# Fitting a nanobody to a helical surface of CEMIP

The nanobody covers a patch of helices and loops on CEMIP (UniProt Q8WUJ3), where exposed hydrophobic side chains lie beside a cluster of charged, mostly basic ones.

Target sequence: NDFAYIEVDGKKYPSSEDGIQVVVIDGNQGRVVSHTSFRNSILQGIPWQLFNYVATIPDNSIVLMASKGRYVSRGPWTRVLEKLGADRGLKLKEQMAFVGFKGSFRPIWVTLDTEDHKAKIFQVVPIPVVKKKKL

Starting nanobody: QVQLVESGGGLVQPGGSLRLSCAASGFTFSDHDMIWVRQAPGKGPEWIAYIYDSGRTQRDDSTKGRFTISRDNAKNTLYLQMTSLKPEDTALYYCARAWSEKSYHHVRGPGTQVTVSS

Folding the sequences together gives this model.
Amino acid sequence: NDFAYIEVDGKKYPSSEDGIQVVVIDGNQGRVVSHTSFRNSILQGIPWQLFNYVATIPDNSIVLMASKGRYVSRGPWTRVLEKLGADRGLKLKEQMAFVGFKGSFRPIWVTLDTEDHKAKIFQVVPIPVVKKKKL
Amino acid sequence: QVQLVESGGGLVQPGGSLRLSCAASGFTFSDHDMIWVRQAPGKGPEWIAYIYDSGRTQRDDSTKGRFTISRDNAKNTLYLQMTSLKPEDTALYYCARAWSEKSYHHVRGPGTQVTVSS
């Protein structure tokens, strides 16, 4: 059985259904504020529930996403990744892991890993999240 | 009131072309991604093409490049150019408001019927 989970500061957030799982972390204090899953039936077609969920995430939030099982890897829902800082035009493979950000700038640690067998990210994010000063 | 109204549907022979329009009112059209969806009798809704507020697009591979989404923000209008139509394209076609940065509320139009038949 494939393992699919998100871990934040030693605490695991598992998912029981194929699709994607999302963990939101407050970028000011570094605390997990929500954990939600979106099953494939929501990701197919027009994913209104996912769009609304992401729209209500507060600014300055770290947003972690990971695939579980055989997830829907194409379609309008993937727009969410770009809104959270993923590169434009990336194509998802059979597995994905993502560290994104909801806010007015794109931190350097925003990262998408997508692979046919395993996708994994290990990341340390400085708290509080701040926009870097230009030199 | 937020409103989307489609037009341009009708009866067309296989191989023909149609251009669908979706007139938007009651919201800042240019702030929103937009989408075309079709629904054939007895089937669930199927997204056709998605256009970003920037004008960049995604489309479903099932149409094999025959359908092109576009927008004219000055006219608050969304378009779907359909070519090489086939009987299996027969469906109700409707537009919907998709993503925006600040808030999201699902809005779609009543649809325009496209019938492809000899």

Both chains are numbered sequentially, without an antibody numbering scheme. The target's hydrophobic stretch includes Ile46, Trp48 and Phe51, while Pro76 leads into a helix bearing Arg79, Glu82 and Lys83, flanked by Arg74 and Arg88 in loops. Each step mutates the working design, the best so far, and is compared with it. All structures and effects described here are predictions from a model, with no experimental test behind them.

## Step 1: Q58H

What happens when histidine replaces the binder's Gln58 in CDR2?

Result: The variant ranks worse and is set aside. Gln58 only grazes target Gly75, Pro76, Thr78 and Arg79. The histidine variant cannot be placed reliably on the target, so contacts do not explain the decline.

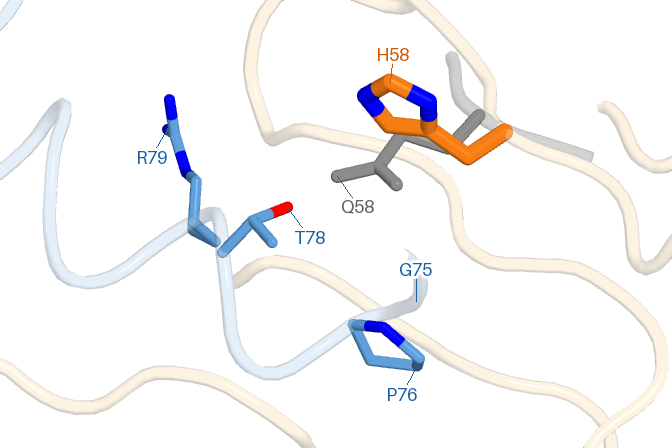
Q58H near target Gly75, Pro76, Thr78 and Arg79, with the old side chain gray, the new one orange and the target's residues blue. The close-ups each come from a single predicted structure, whose polar contacts are dashed; a bond that most other predictions lack is treated as absent in the text.

## Step 2: A98R

How does arginine fare in place of the binder's Ala98 in CDR3?

Result: It is predicted to impair binding severely, and alanine stays. Ala98 lightly touches target Trp48 and Phe51. A long, charged side chain may be hard to fit beside these rings, though the variant's pose is too uncertain to confirm this.

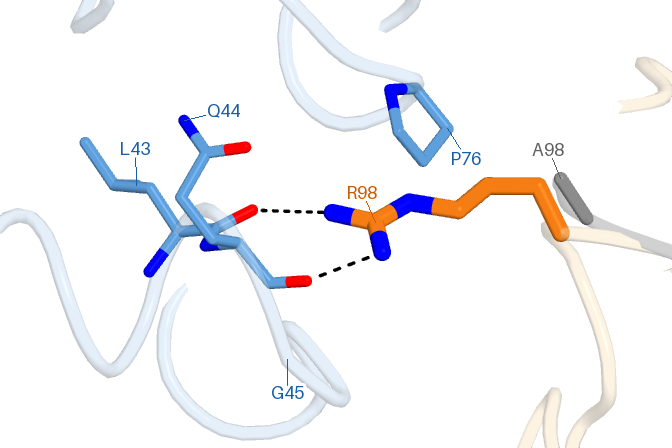
A98R with target Leu43, Gln44, Gly45 and Pro76, the old binder superimposed on the new pose.

## Step 3: A98G

What if the same alanine becomes glycine?

Result: The mutation is predicted to improve binding and joins the working design. Gly98 keeps only a faint contact with target Phe51. Elsewhere, binder Trp99 gains packing against target Arg79 and binder His106 against Ile46, while binder Trp47 leaves Gly45. Removing the methyl group may give CDR3 room or flexibility to settle.

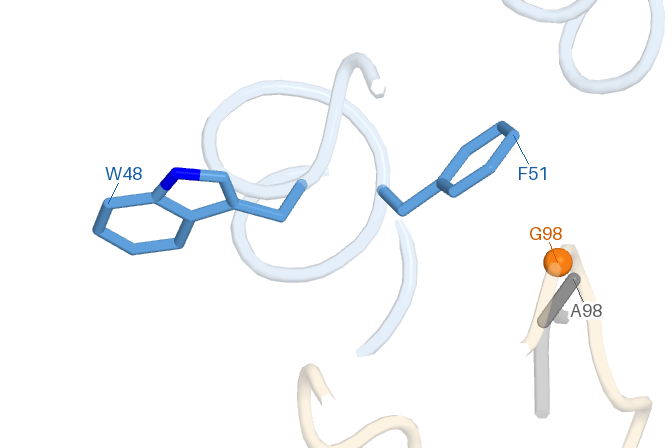
A98G beside target Trp48 and Phe51.

## Step 4: Q58L

Does leucine suit the binder's CDR2 position 58?

Result: It ranks about the same, so glutamine remains. Gln58 skims target Gly75, Pro76 and Thr78, and leucine skims just Gly75 and Thr78. Binder Trp47 picks up target Gln44, while binder Tyr50 loses Phe51. Hydrophobic character alone seems insufficient here.

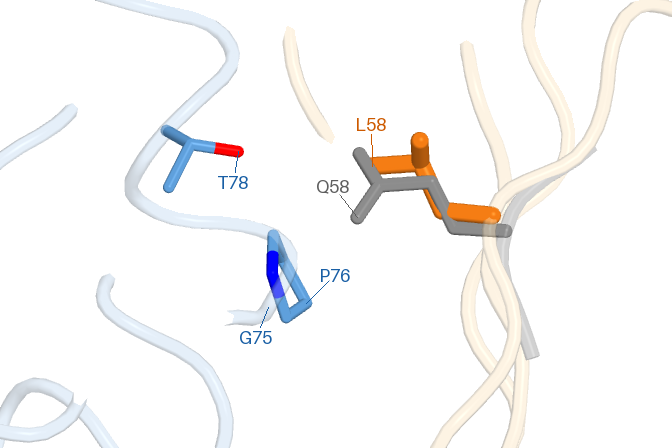
Q58L with target Gly75, Pro76 and Thr78.

## Step 5: Y52K

What follows from exchanging the binder's Tyr52 in CDR2 for lysine?

Result: The variant is expected to be a far weaker binder and is dropped. Tyr52 lies against target Arg79 and Glu82 and hydrogen-bonds to the glutamate. No dependable pose emerges with lysine, but losing the ring and adding positive charge near Arg79 are plausible costs.

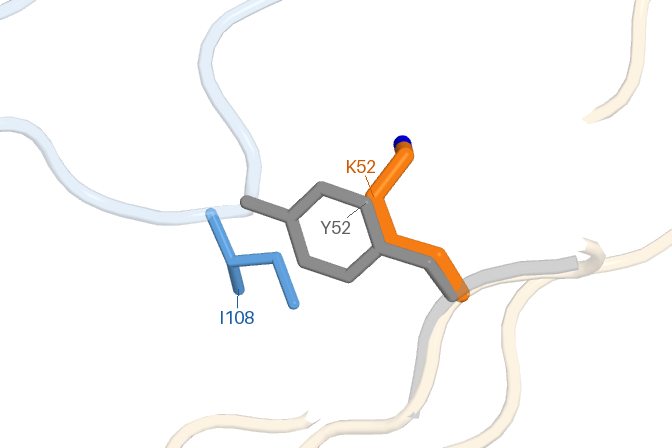
Y52K with target Ile108, the old binder overlaid on the new pose.

## Step 6: H106F

How does phenylalanine compare with the binder's His106 in CDR3?

Result: Predicted binding is essentially unchanged, and histidine is retained. Both rings rest against target Ile46 and Trp48, which suggests that they do much the same job.

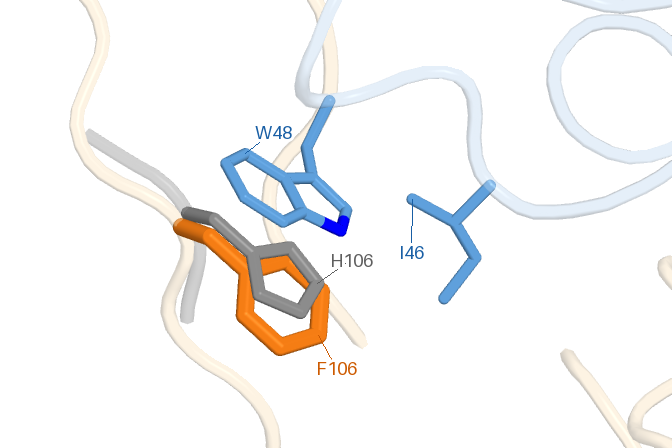
H106F beside target Ile46 and Trp48.

## Step 7: Q58M

What does methionine do in place of the binder's Gln58?

Result: This variant ranks better and becomes the working design. Where glutamine merely brushes the target, Met58 packs against its Gly75 and Pro76. A flexible, unbranched, nonpolar chain may fit this spot more closely than branched leucine or the polar histidine ring.

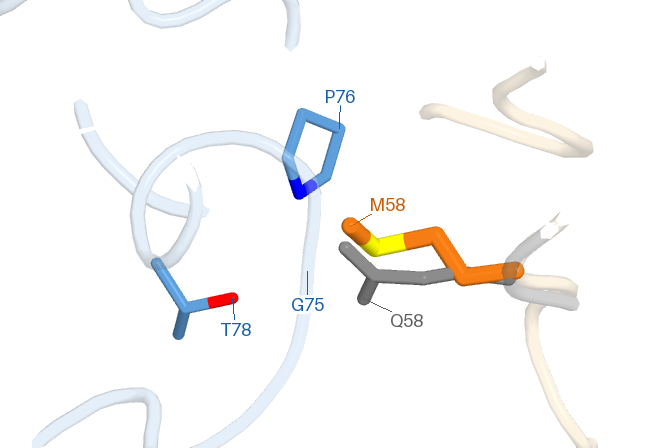
Q58M near target Gly75, Pro76 and Thr78.

## Step 8: G98V and Y104L

What if the binder's CDR3 takes valine for Gly98 and leucine for Tyr104?

Result: Together they are predicted to impair binding, and neither is kept. Val98 presses against target Trp48 and Phe51, where glycine makes little contact. Leu104 trades tyrosine's packing with target Trp48, Phe51 and Asn52 for contact with Thr56 and a backbone hydrogen bond to Asn52. Among other shifts, binder Trp99 loses target Ala55. Either bulk at 98 or the missing ring at 104 could be responsible.

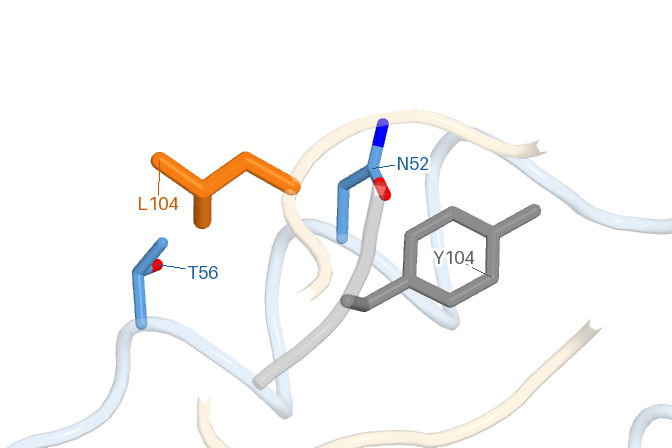
Y104L with target Asn52 and Thr56, the old binder superimposed on the new pose.

## Step 9: D33E and R56S

How does the binder respond to glutamate for Asp33 in CDR1 and serine for Arg56 in CDR2?

Result: The pair ranks worse, leaving the working design as it is. Glu33 keeps aspartate's salt bridge to target Arg79 and adds one to Lys83. Ser56 removes a positive charge from beside target Arg88, but makes no lasting contact. Although CDR3 gains hydrogen bonds, binder Tyr52 loses its packing and hydrogen bond with target Glu82, which may help outweigh the gains.

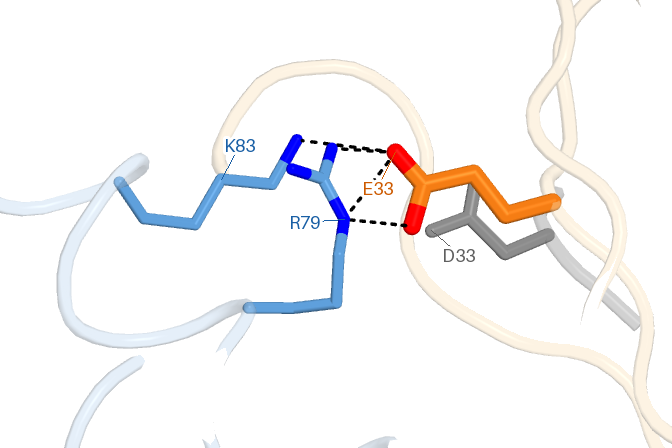
D33E with target Arg79 and Lys83.

## Step 10: R56D and H106D

What comes of putting aspartate at both Arg56 in the binder's CDR2 and His106 in its CDR3?

Result: The variant is expected to be a stronger binder, and both mutations carry forward. Asp56 turns a like-charge encounter with target Arg88 into a salt bridge. Asp106 gives up histidine's contact with target Ile46, but stays against Trp48 and hydrogen-bonds to it. The bridge to target Arg74 also passes from binder Asp61 to Asp60. Charge reversal at 56 is an appealing explanation, though neither mutation is tested alone.

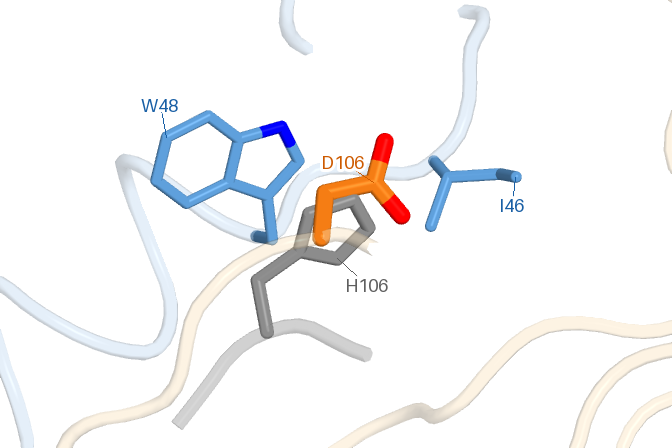
H106D beside target Ile46 and Trp48.

## Step 11: I35L and R97T

What is the effect of leucine for the binder's Ile35 in CDR1, with threonine for Arg97 in CDR3?

Result: The ranking is about level, and the pair is not adopted. Leu35 keeps the contact with target Pro76 and adds Ile46. Thr97 replaces arginine's glancing touch on Ile46 with a backbone hydrogen bond to target Trp48. Losses elsewhere, including binder Asp60's bridge to target Arg74, may cancel these gains.

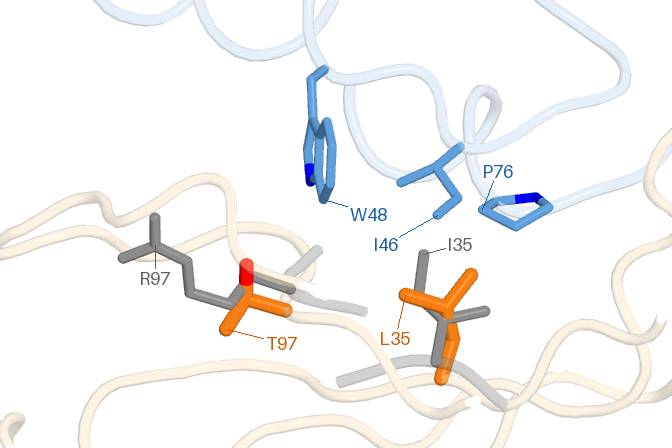
I35L and R97T with target Ile46, Trp48 and Pro76.

## Step 12: A96L and Y104T

How do leucine for Ala96 and threonine for Tyr104 affect the binder's CDR3?

Result: The design ranks far worse and is discarded. Leu96 meets target Ile46, as alanine does. Thr104 touches target Asn52, but lacks tyrosine's backbone hydrogen bond to it and its packing against Trp48. Binder Met58 also slips off target Pro76. Both variants lacking Tyr104 decline, hinting that the ring matters, but each carries a second mutation.

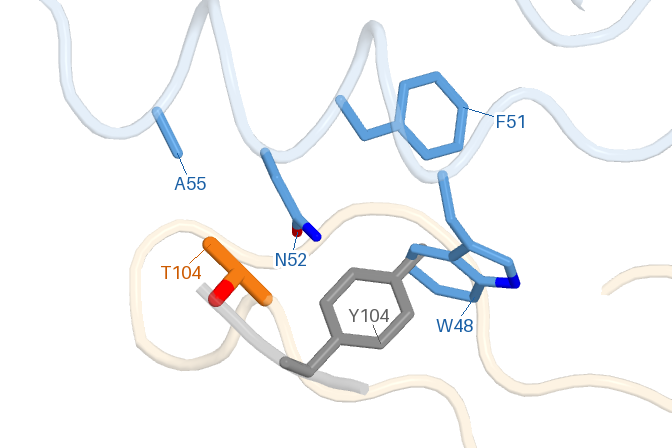
Y104T among target Trp48, Phe51, Asn52 and Ala55.

## Step 13: Y50W and D53E

What happens when the binder's CDR2 has tryptophan for Tyr50 and glutamate for Asp53?

Result: A much weaker binder is expected, so the working design stands. Tyr50 lies against target Pro76 and Arg79, whereas Trp50 covers Gly75 and Pro76. Glu53 forms a salt bridge to Arg79, which aspartate hardly reaches. However, binder Met58, Asp60 and Tyr104 lose their contacts with target Pro76, Arg74 and Trp48, respectively. The larger side chains may shift the whole interface.

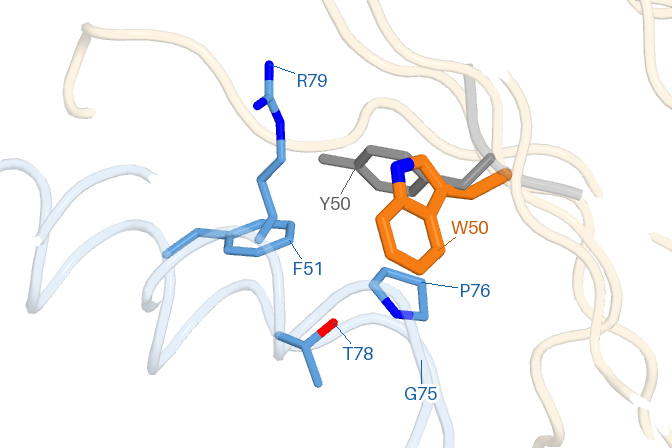
Y50W with target Phe51, Gly75, Pro76, Thr78 and Arg79.

## Step 14: Y50K and D106H

What if the binder's Tyr50 becomes lysine while Asp106 returns to histidine?

Result: The combination is predicted to impair binding greatly and is not kept. It replaces a ring beside target Pro76 and Arg79 with a positive charge, and removes the aspartate that hydrogen-bonds to target Trp48. Repulsion from Arg79 is plausible, but the new pose is unreliable and the two effects cannot be separated.

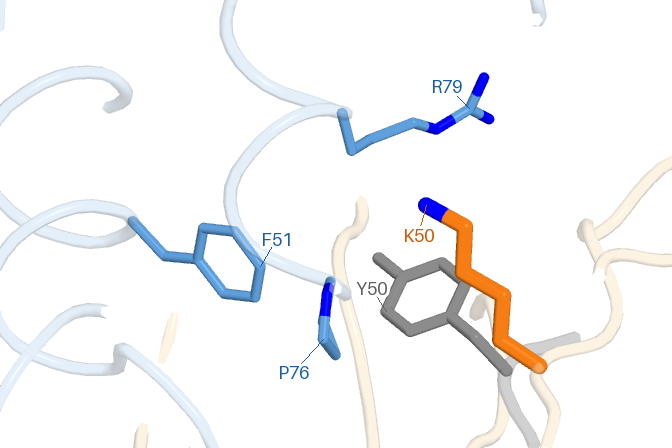
Y50K near target Phe51, Pro76 and Arg79.

## Which design ranks best?

The design from step 10 leads, carrying R56D, Q58M, A98G and H106D. It ranks far better than the start, and its interface is predicted with moderate confidence.

Final nanobody: QVQLVESGGGLVQPGGSLRLSCAASGFTFSDHDMIWVRQAPGKGPEWIAYIYDSGDTMRDDSTKGRFTISRDNAKNTLYLQMTSLKPEDTALYYCARGWSEKSYHDVRGPGTQVTVSS

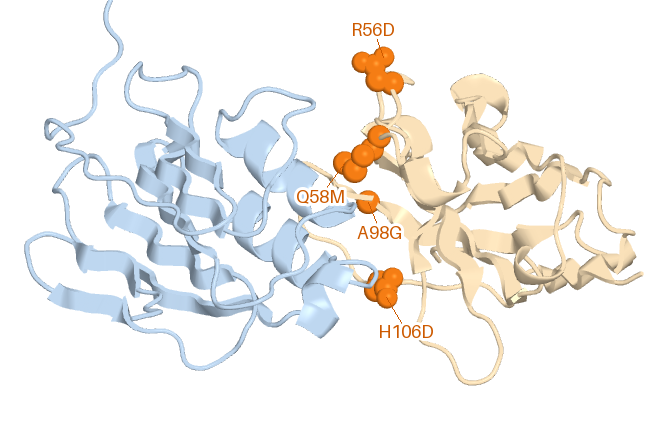
The whole final complex, with the target pale blue, the binder pale orange and the side chains that differ from the start as orange spheres.

## What does this target want from a binder?

Over the hydrophobic stretch, the predictions favor aromatic CDR3 residues. Binder Trp99 spans target Phe51, Val54 and Ala55 and reaches Arg79, Val80 and Lys83, while binder Tyr104 covers target Trp48 alongside the hydrogen-bonding Asp106. Binder Val37 and Ala96 meet target Ile46. Glycine does best of the residues tried at binder position 98.

Around target Pro76, they favor close packing from binder Ile35, Trp47, Tyr50 and a flexible Met58, with binder Tyr52 hydrogen-bonding to target Glu82 farther along the helix. Acidic partners face the basic residues: binder Asp33, Asp56, Asp60 and Glu101 pair with target Arg79, Arg88, Arg74 and Lys83, respectively.

The predictions disfavor histidine at binder position 58, arginine at 98 and lysine at 52. Less directly, paired mutations argue against replacing Tyr50 or Tyr104, and against gaining a salt bridge at the expense of established contacts.